Q: Which surface does the binder cover on this Burkholderiales protein, a transglycosylase SLT domain-containing protein? These are the starting sequences.

Target: MDFLLITVLAGSLGMGQPAQTHQVNVALPAQLPANCVQAAANRYDVPAMLLLAIVKWESRGKQAVNCKNAAGGCDLGIAQINTKWWAPHLMKNYGIAPERLLNDNCQALMAQSYILRKESQAAQCKGNLWCAAARYHSPNSTELQQKYIARVWDEHLGILQRGAF

Binder: MTEEERRIKLFSLLGTLKLAMFPPEKRKEALEIARKGPITDEKLDKVKDLVLELIKEGIKGDIDGVEKAYEKILKELK

A: It covers a largely helical patch around the target's Trp130 and Trp153, mainly using its first and third helices. Every structure here is computed, and every statement about binding rests on a prediction, not a measurement.

Q: What does Ile59→His do in the binder?

A: The mutant ranks far worse, with no reliable binding position. Ile59 nestles against the target's Trp130, Cys131, Ala134 and Ile149, a nonpolar site that probably suits a polar ring poorly.

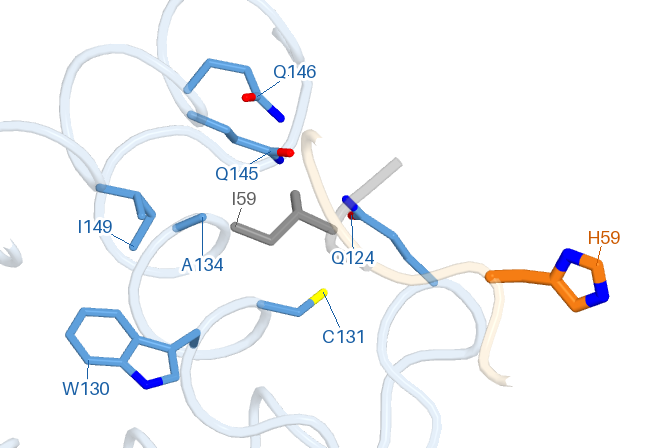
Ile59→His near target Trp130, Cys131 and Ile149, with the old side chain gray, the new one orange and target residues blue. These views use one predicted model apiece and draw its polar contacts as dashes; the text goes by what most predictions agree on, which may be fewer bonds.

Q: What about Phe11→Tyr, Leu19→Pro and Ile55→Glu together?

A: They rank far worse, leaving the placement uncertain. Phe11 has no regular target contact, but Leu19 makes a backbone hydrogen bond with target Leu129, and Ile55 touches both target tryptophans. Proline could distort the helix and glutamate could bury a charge; neither is tested alone.

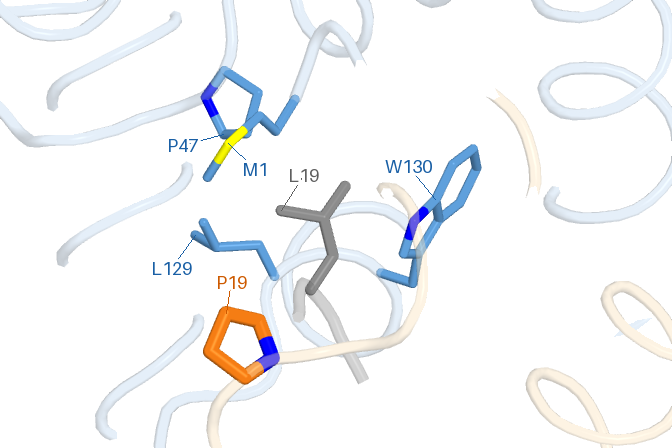
Leu19→Pro beside target Pro47, Leu129 and Trp130.

Q: And Met21→Glu with Leu31→Tyr?

A: This pair ranks worse. Met21, in a binder loop, lies against target Gly127 and Asn128, whereas glutamate keeps only Gly127. Position 31 has no lasting target contact either way, so the loop is the likelier cause, though not a proven one.

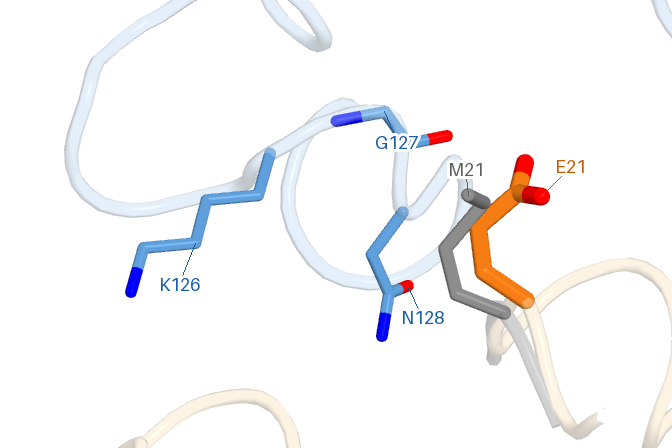
Met21→Glu near target Lys126, Gly127 and Asn128.

Q: How do Arg7→Lys and Lys9→Met fare?

A: The mutant ranks far better and becomes the working design. Position 7 stays off the interface. Lys9 only grazes target Leu160 and Gln161, while methionine settles against both, plausibly because an uncharged, flexible chain suits the leucine. The binder also shifts, and its Leu13 leaves target Leu160, so the gain may involve more than position 9.

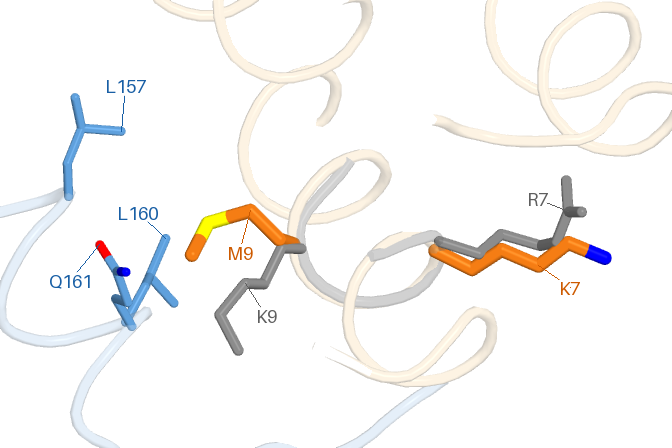
Lys9→Met and Arg7→Lys, with target Leu157, Leu160 and Gln161.

Q: What follows from Thr16→Leu?

A: It ranks far worse, and no convincing complex emerges. Thr16 sits against the target's tryptophan pair in the starting design. Leucine is more hydrophobic but also larger, which suggests that room is limited there.

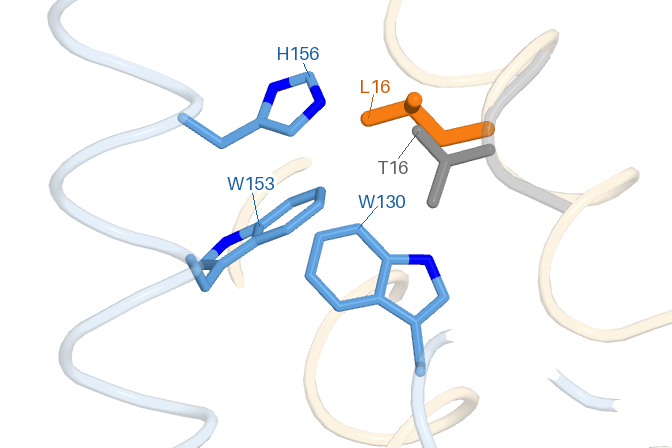
Thr16→Leu among target Trp130, Trp153 and His156.

Q: Suppose Leu13→Ile, Lys48→Glu and Lys56→Leu are combined?

A: Together they rank better, and all three carry forward. Ile13 keeps target Trp153 and adds Leu157, which the binder's Met9 also reaches as the binder moves. Glu48 preserves the lysine's contacts. Leu56 still lies on target Gln146 and Ile149, though without the backbone hydrogen bond to Gln146 in this model. Added nonpolar contact may explain the gain, but no single replacement can be credited.

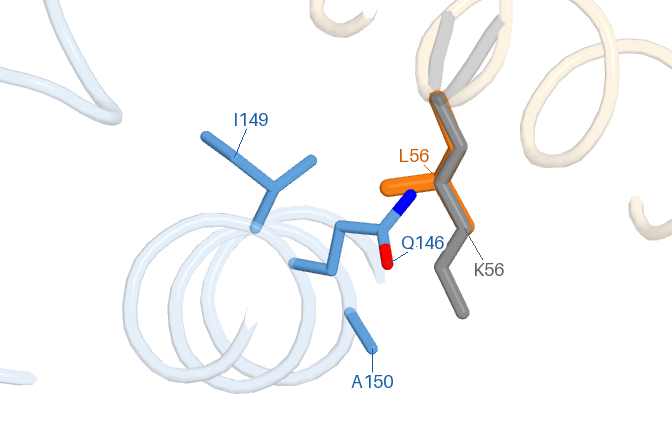
Lys56→Leu beside target Gln146, Ile149 and Ala150.

Q: What happens with Glu48→Phe?

A: The ranking is far worse, with no dependable arrangement of the two proteins. Glu48 rests on target Leu157 and has a backbone-mediated hydrogen bond to Trp153. A rigid ring may be too bulky for that approach.

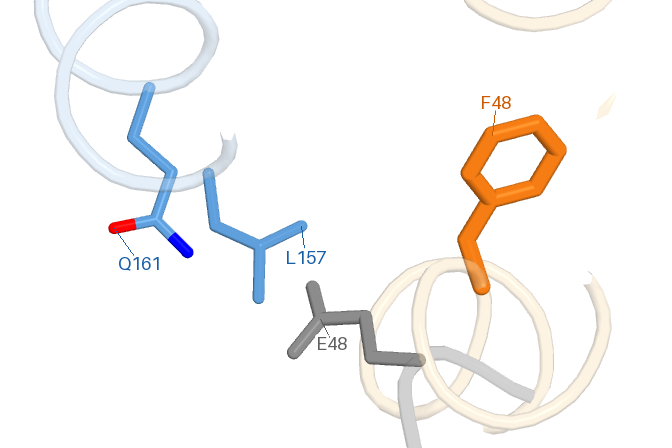
Glu48→Phe near target Leu157 and Gln161.

Q: And Arg35→Lys, in the binder's second helix?

A: It ranks about the same, so the working design stands. Arginine's salt bridge to target Asp2 disappears, while the binder's Ala20 gains a backbone hydrogen bond to target Asn128. The bridge seems dispensable, or its loss is offset.

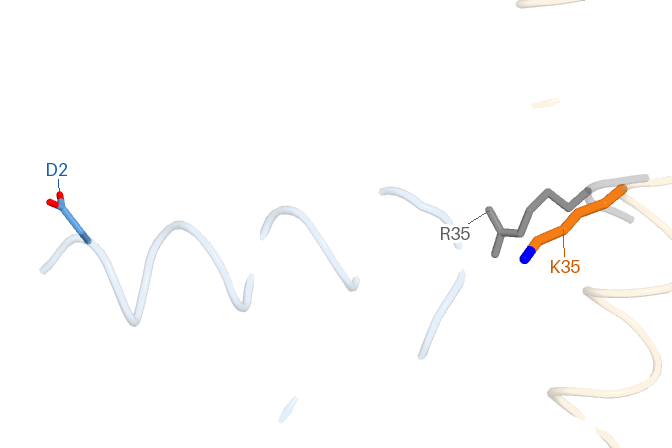
Arg35→Lys with target Asp2.

Q: What comes of Met21→Phe, Arg35→Leu and Leu56→Ala?

A: That mutant ranks far worse. Phe21 keeps target Asn128 but loses Gly127, and Leu35 gives up the salt bridge. Ala56 has a backbone hydrogen bond to target Gln146 but no longer covers it or Ile149. The binder's Leu19 also loses its bond to target Leu129, and its Ile59 loses target Trp130. The losses are too widespread to assign to one replacement.

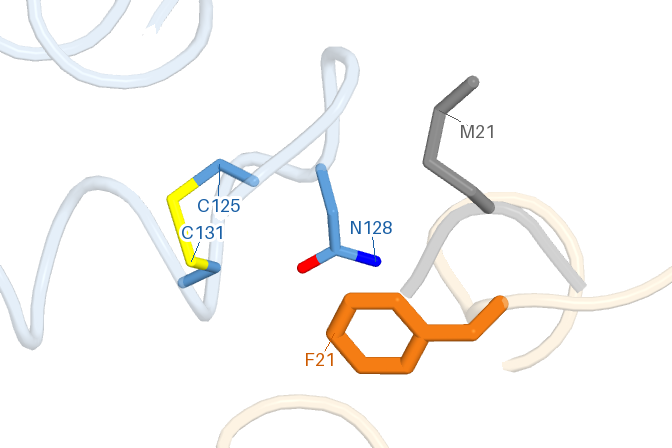
Met21→Phe near target Cys125, Asn128 and Cys131.

Q: How about Met1→Phe with Leu52→Ser?

A: Far worse is how they rank, and the binder's position is unresolved. Met1 touches target Gln161, while Leu52 covers target Ala150 and Trp153. Small, polar serine would probably leave that surface poorly filled, although Phe1 may contribute too.

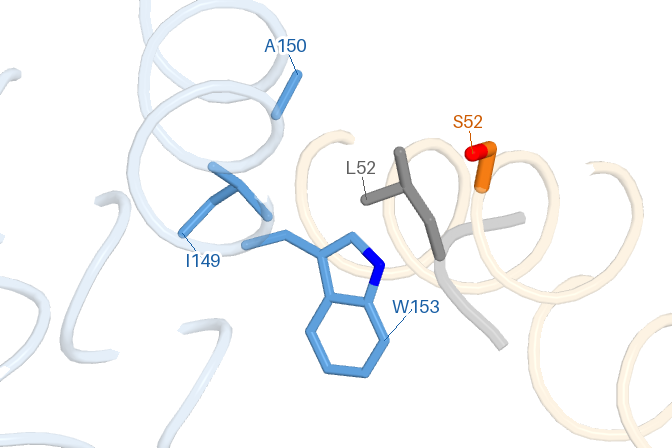
Leu52→Ser beside target Ile149, Ala150 and Trp153.

Q: What of Ile13→Tyr, Leu19→Met and Lys60→Leu?

A: The combination ranks far worse. Yet Tyr13 adds target Leu160, Met19 adds target Leu50, and Leu60 keeps target Gln146. The binder shifts and its Met9 loses target Leu157, but these contacts hardly explain so large a drop. Touching more residues need not mean fitting better.

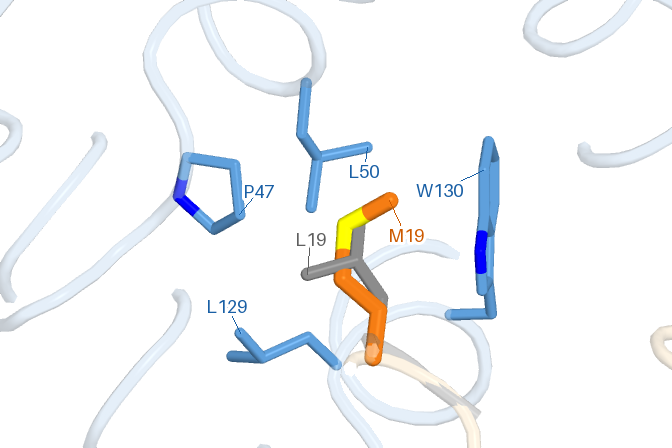
Leu19→Met among target Pro47, Leu50, Leu129 and Trp130.

Q: Where does Glu48→Trp land?

A: It ranks far worse, with no trustworthy complex in which to trace glutamate's former contacts with target Trp153 and Leu157. As with phenylalanine, a large ring seems hard to accommodate.

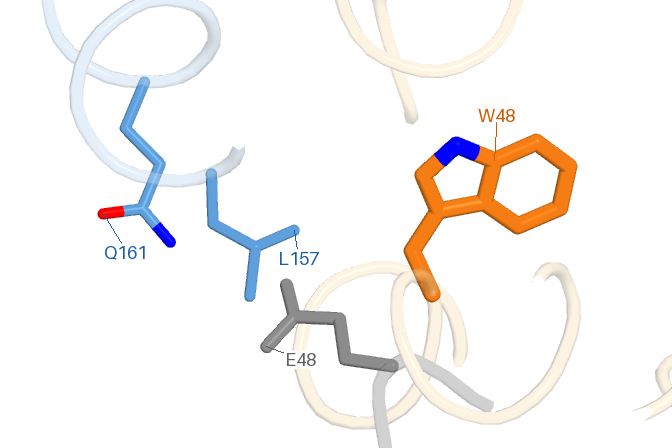
Glu48→Trp near target Leu157 and Gln161.

Q: And Glu48→Ala?

A: The ranking hardly changes, and Glu48 stays. Alanine keeps both the backbone hydrogen bond to target Trp153 and the contact with Leu157. The charge therefore appears unnecessary, and the position seems to need a close approach free of aromatic bulk.

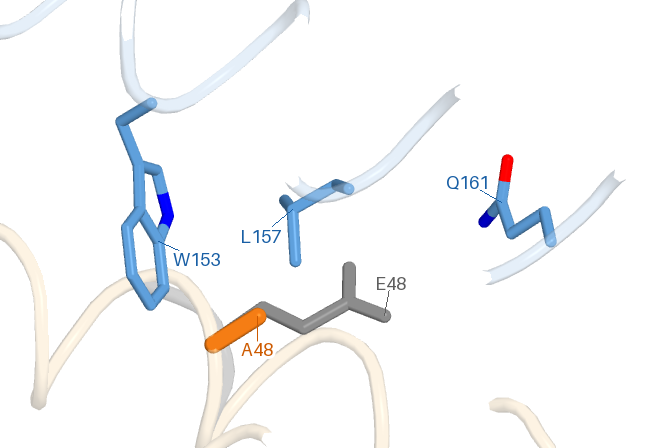
Glu48→Ala with target Trp153, Leu157 and Gln161.

Q: What does Leu19→Asp do?

A: This mutant ranks better and becomes the working design. Aspartate keeps target Pro47 and the backbone bond to Leu129, but sheds leucine's packing against Leu129 and Trp130. Elsewhere, the binder's Ala20 bonds to target Asn128 and its Lys60 reaches target Thr142, while its Met1 eases off target Gln161. The binder may seat more favorably, but the contacts give no clear cause.

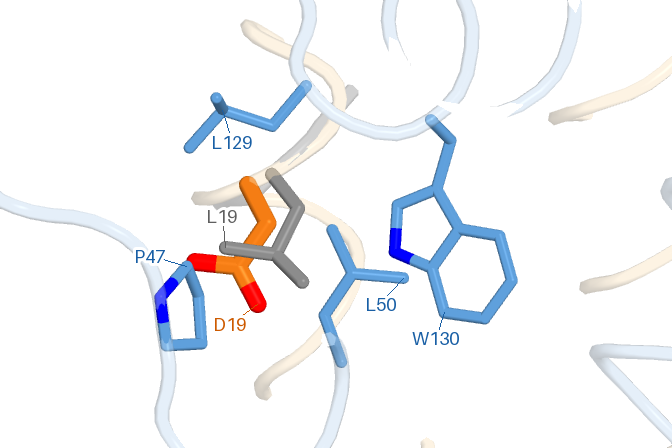
Leu19→Asp beside target Pro47, Leu129 and Trp130.

Q: How do Met1→Leu, Met9→Gln and Leu56→Asn compare?

A: They rank worse. Position 1 loses an already faint contact. Gln9 keeps target Leu160 and Gln161 but loses Leu157, and Asn56 only brushes target Gln146 and Ile149. The binder's Lys60 also leaves Gln146, though its Ile13 gains Leu160. Polar amides plausibly cover these nonpolar spots less well, but their effects are not separated.

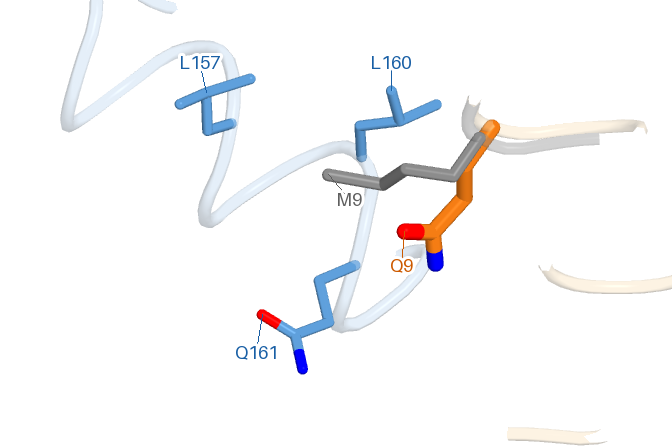
Met9→Gln near target Leu157, Leu160 and Gln161.

Q: What about Asp19→Trp?

A: It ranks about level, so Asp19 remains. Tryptophan keeps target Pro47 and the backbone bond, and adds packing on His22, Asp45 and Leu129. The binder's Thr16 also gains contact and a hydrogen bond with target Trp130. That such different side chains tie suggests there is room at position 19, and that extra contact there buys little.

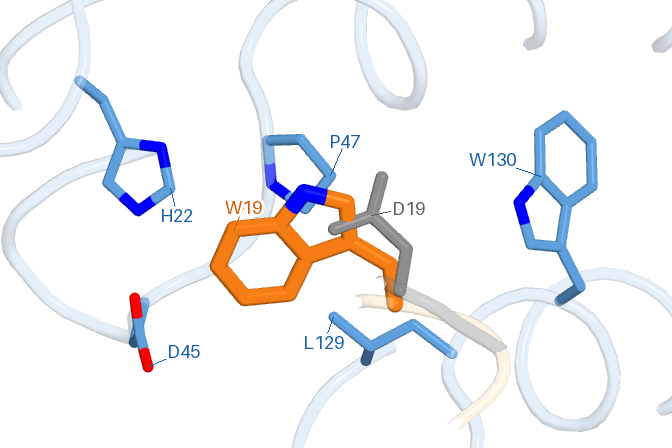
Asp19→Trp among target His22, Asp45, Pro47 and Leu129.

Q: And Met9→Ile, Ile13→Val and Ile55→Leu?

A: There is no real change in rank, and none is carried forward. Ile9 keeps only target Gln161, Val13 keeps only Trp153, and Leu55 still meets both tryptophans. The contacts lost with target Leu157 and Leu160 have no evident net cost, so this set of aliphatic swaps seems tolerated.

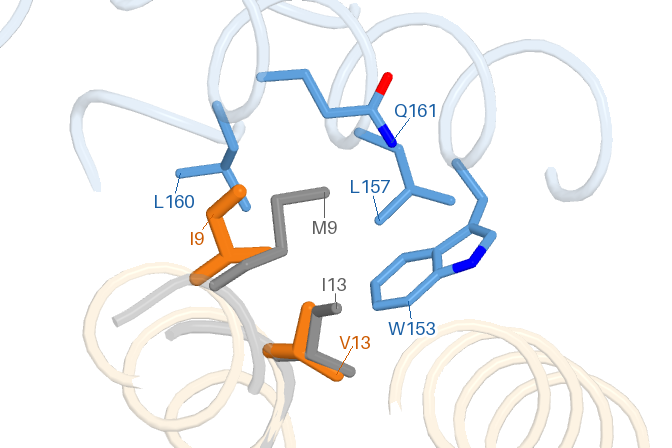
Ile13→Val and Met9→Ile with target Trp153, Leu157, Leu160 and Gln161.

Q: Which design comes out best overall?

A: The one carrying Arg7→Lys, Lys9→Met, Leu13→Ile, Leu19→Asp, Lys48→Glu and Lys56→Leu. It ranks far better than the start, with a confidently predicted interface.

Final binder: MTEEERKIMLFSILGTLKDAMFPPEKRKEALEIARKGPITDEKLDKVEDLVLELILEGIKGDIDGVEKAYEKILKELK

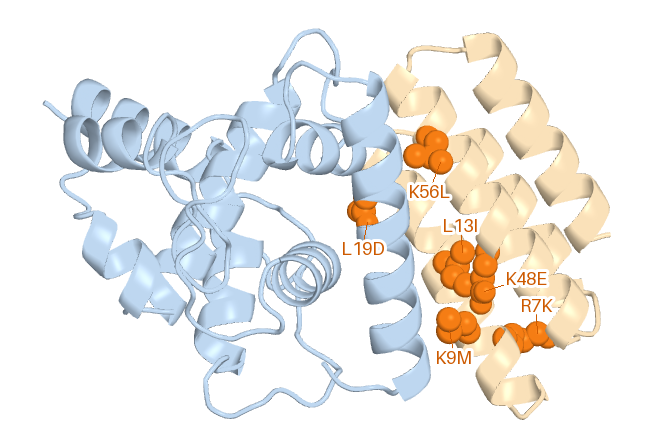
The whole final complex, with the target pale blue, the binder pale orange and side chains that differ from the start as orange spheres.

Q: So what does this target want from a binder?

A: The predictions favor aliphatic side chains around its two tryptophans. The binder's Ile13, Val51, Leu52 and Ile55 cover target Trp153, while Ile55 and Ile59 cover Trp130. Histidine at 59 is disfavored, as is enlarging the compact Thr16 to leucine. Nonpolar residues at binder positions 9 and 56 appear to suit the flanks, near target Leu160 and Ile149, though that evidence comes from combined replacements.

Binder position 48 accepts glutamate or alanine, but not phenylalanine or tryptophan. Position 19 does better with aspartate than leucine and also accepts tryptophan, keeping its backbone bond to target Leu129 with all three. Met21 is worth retaining against the target's Gly127 and Asn128, since both mutants that replace it, among other changes, rank worse. Overall, the predictions favor a close nonpolar fit at the center, without added bulk in tight spots or new polar groups against the tryptophans.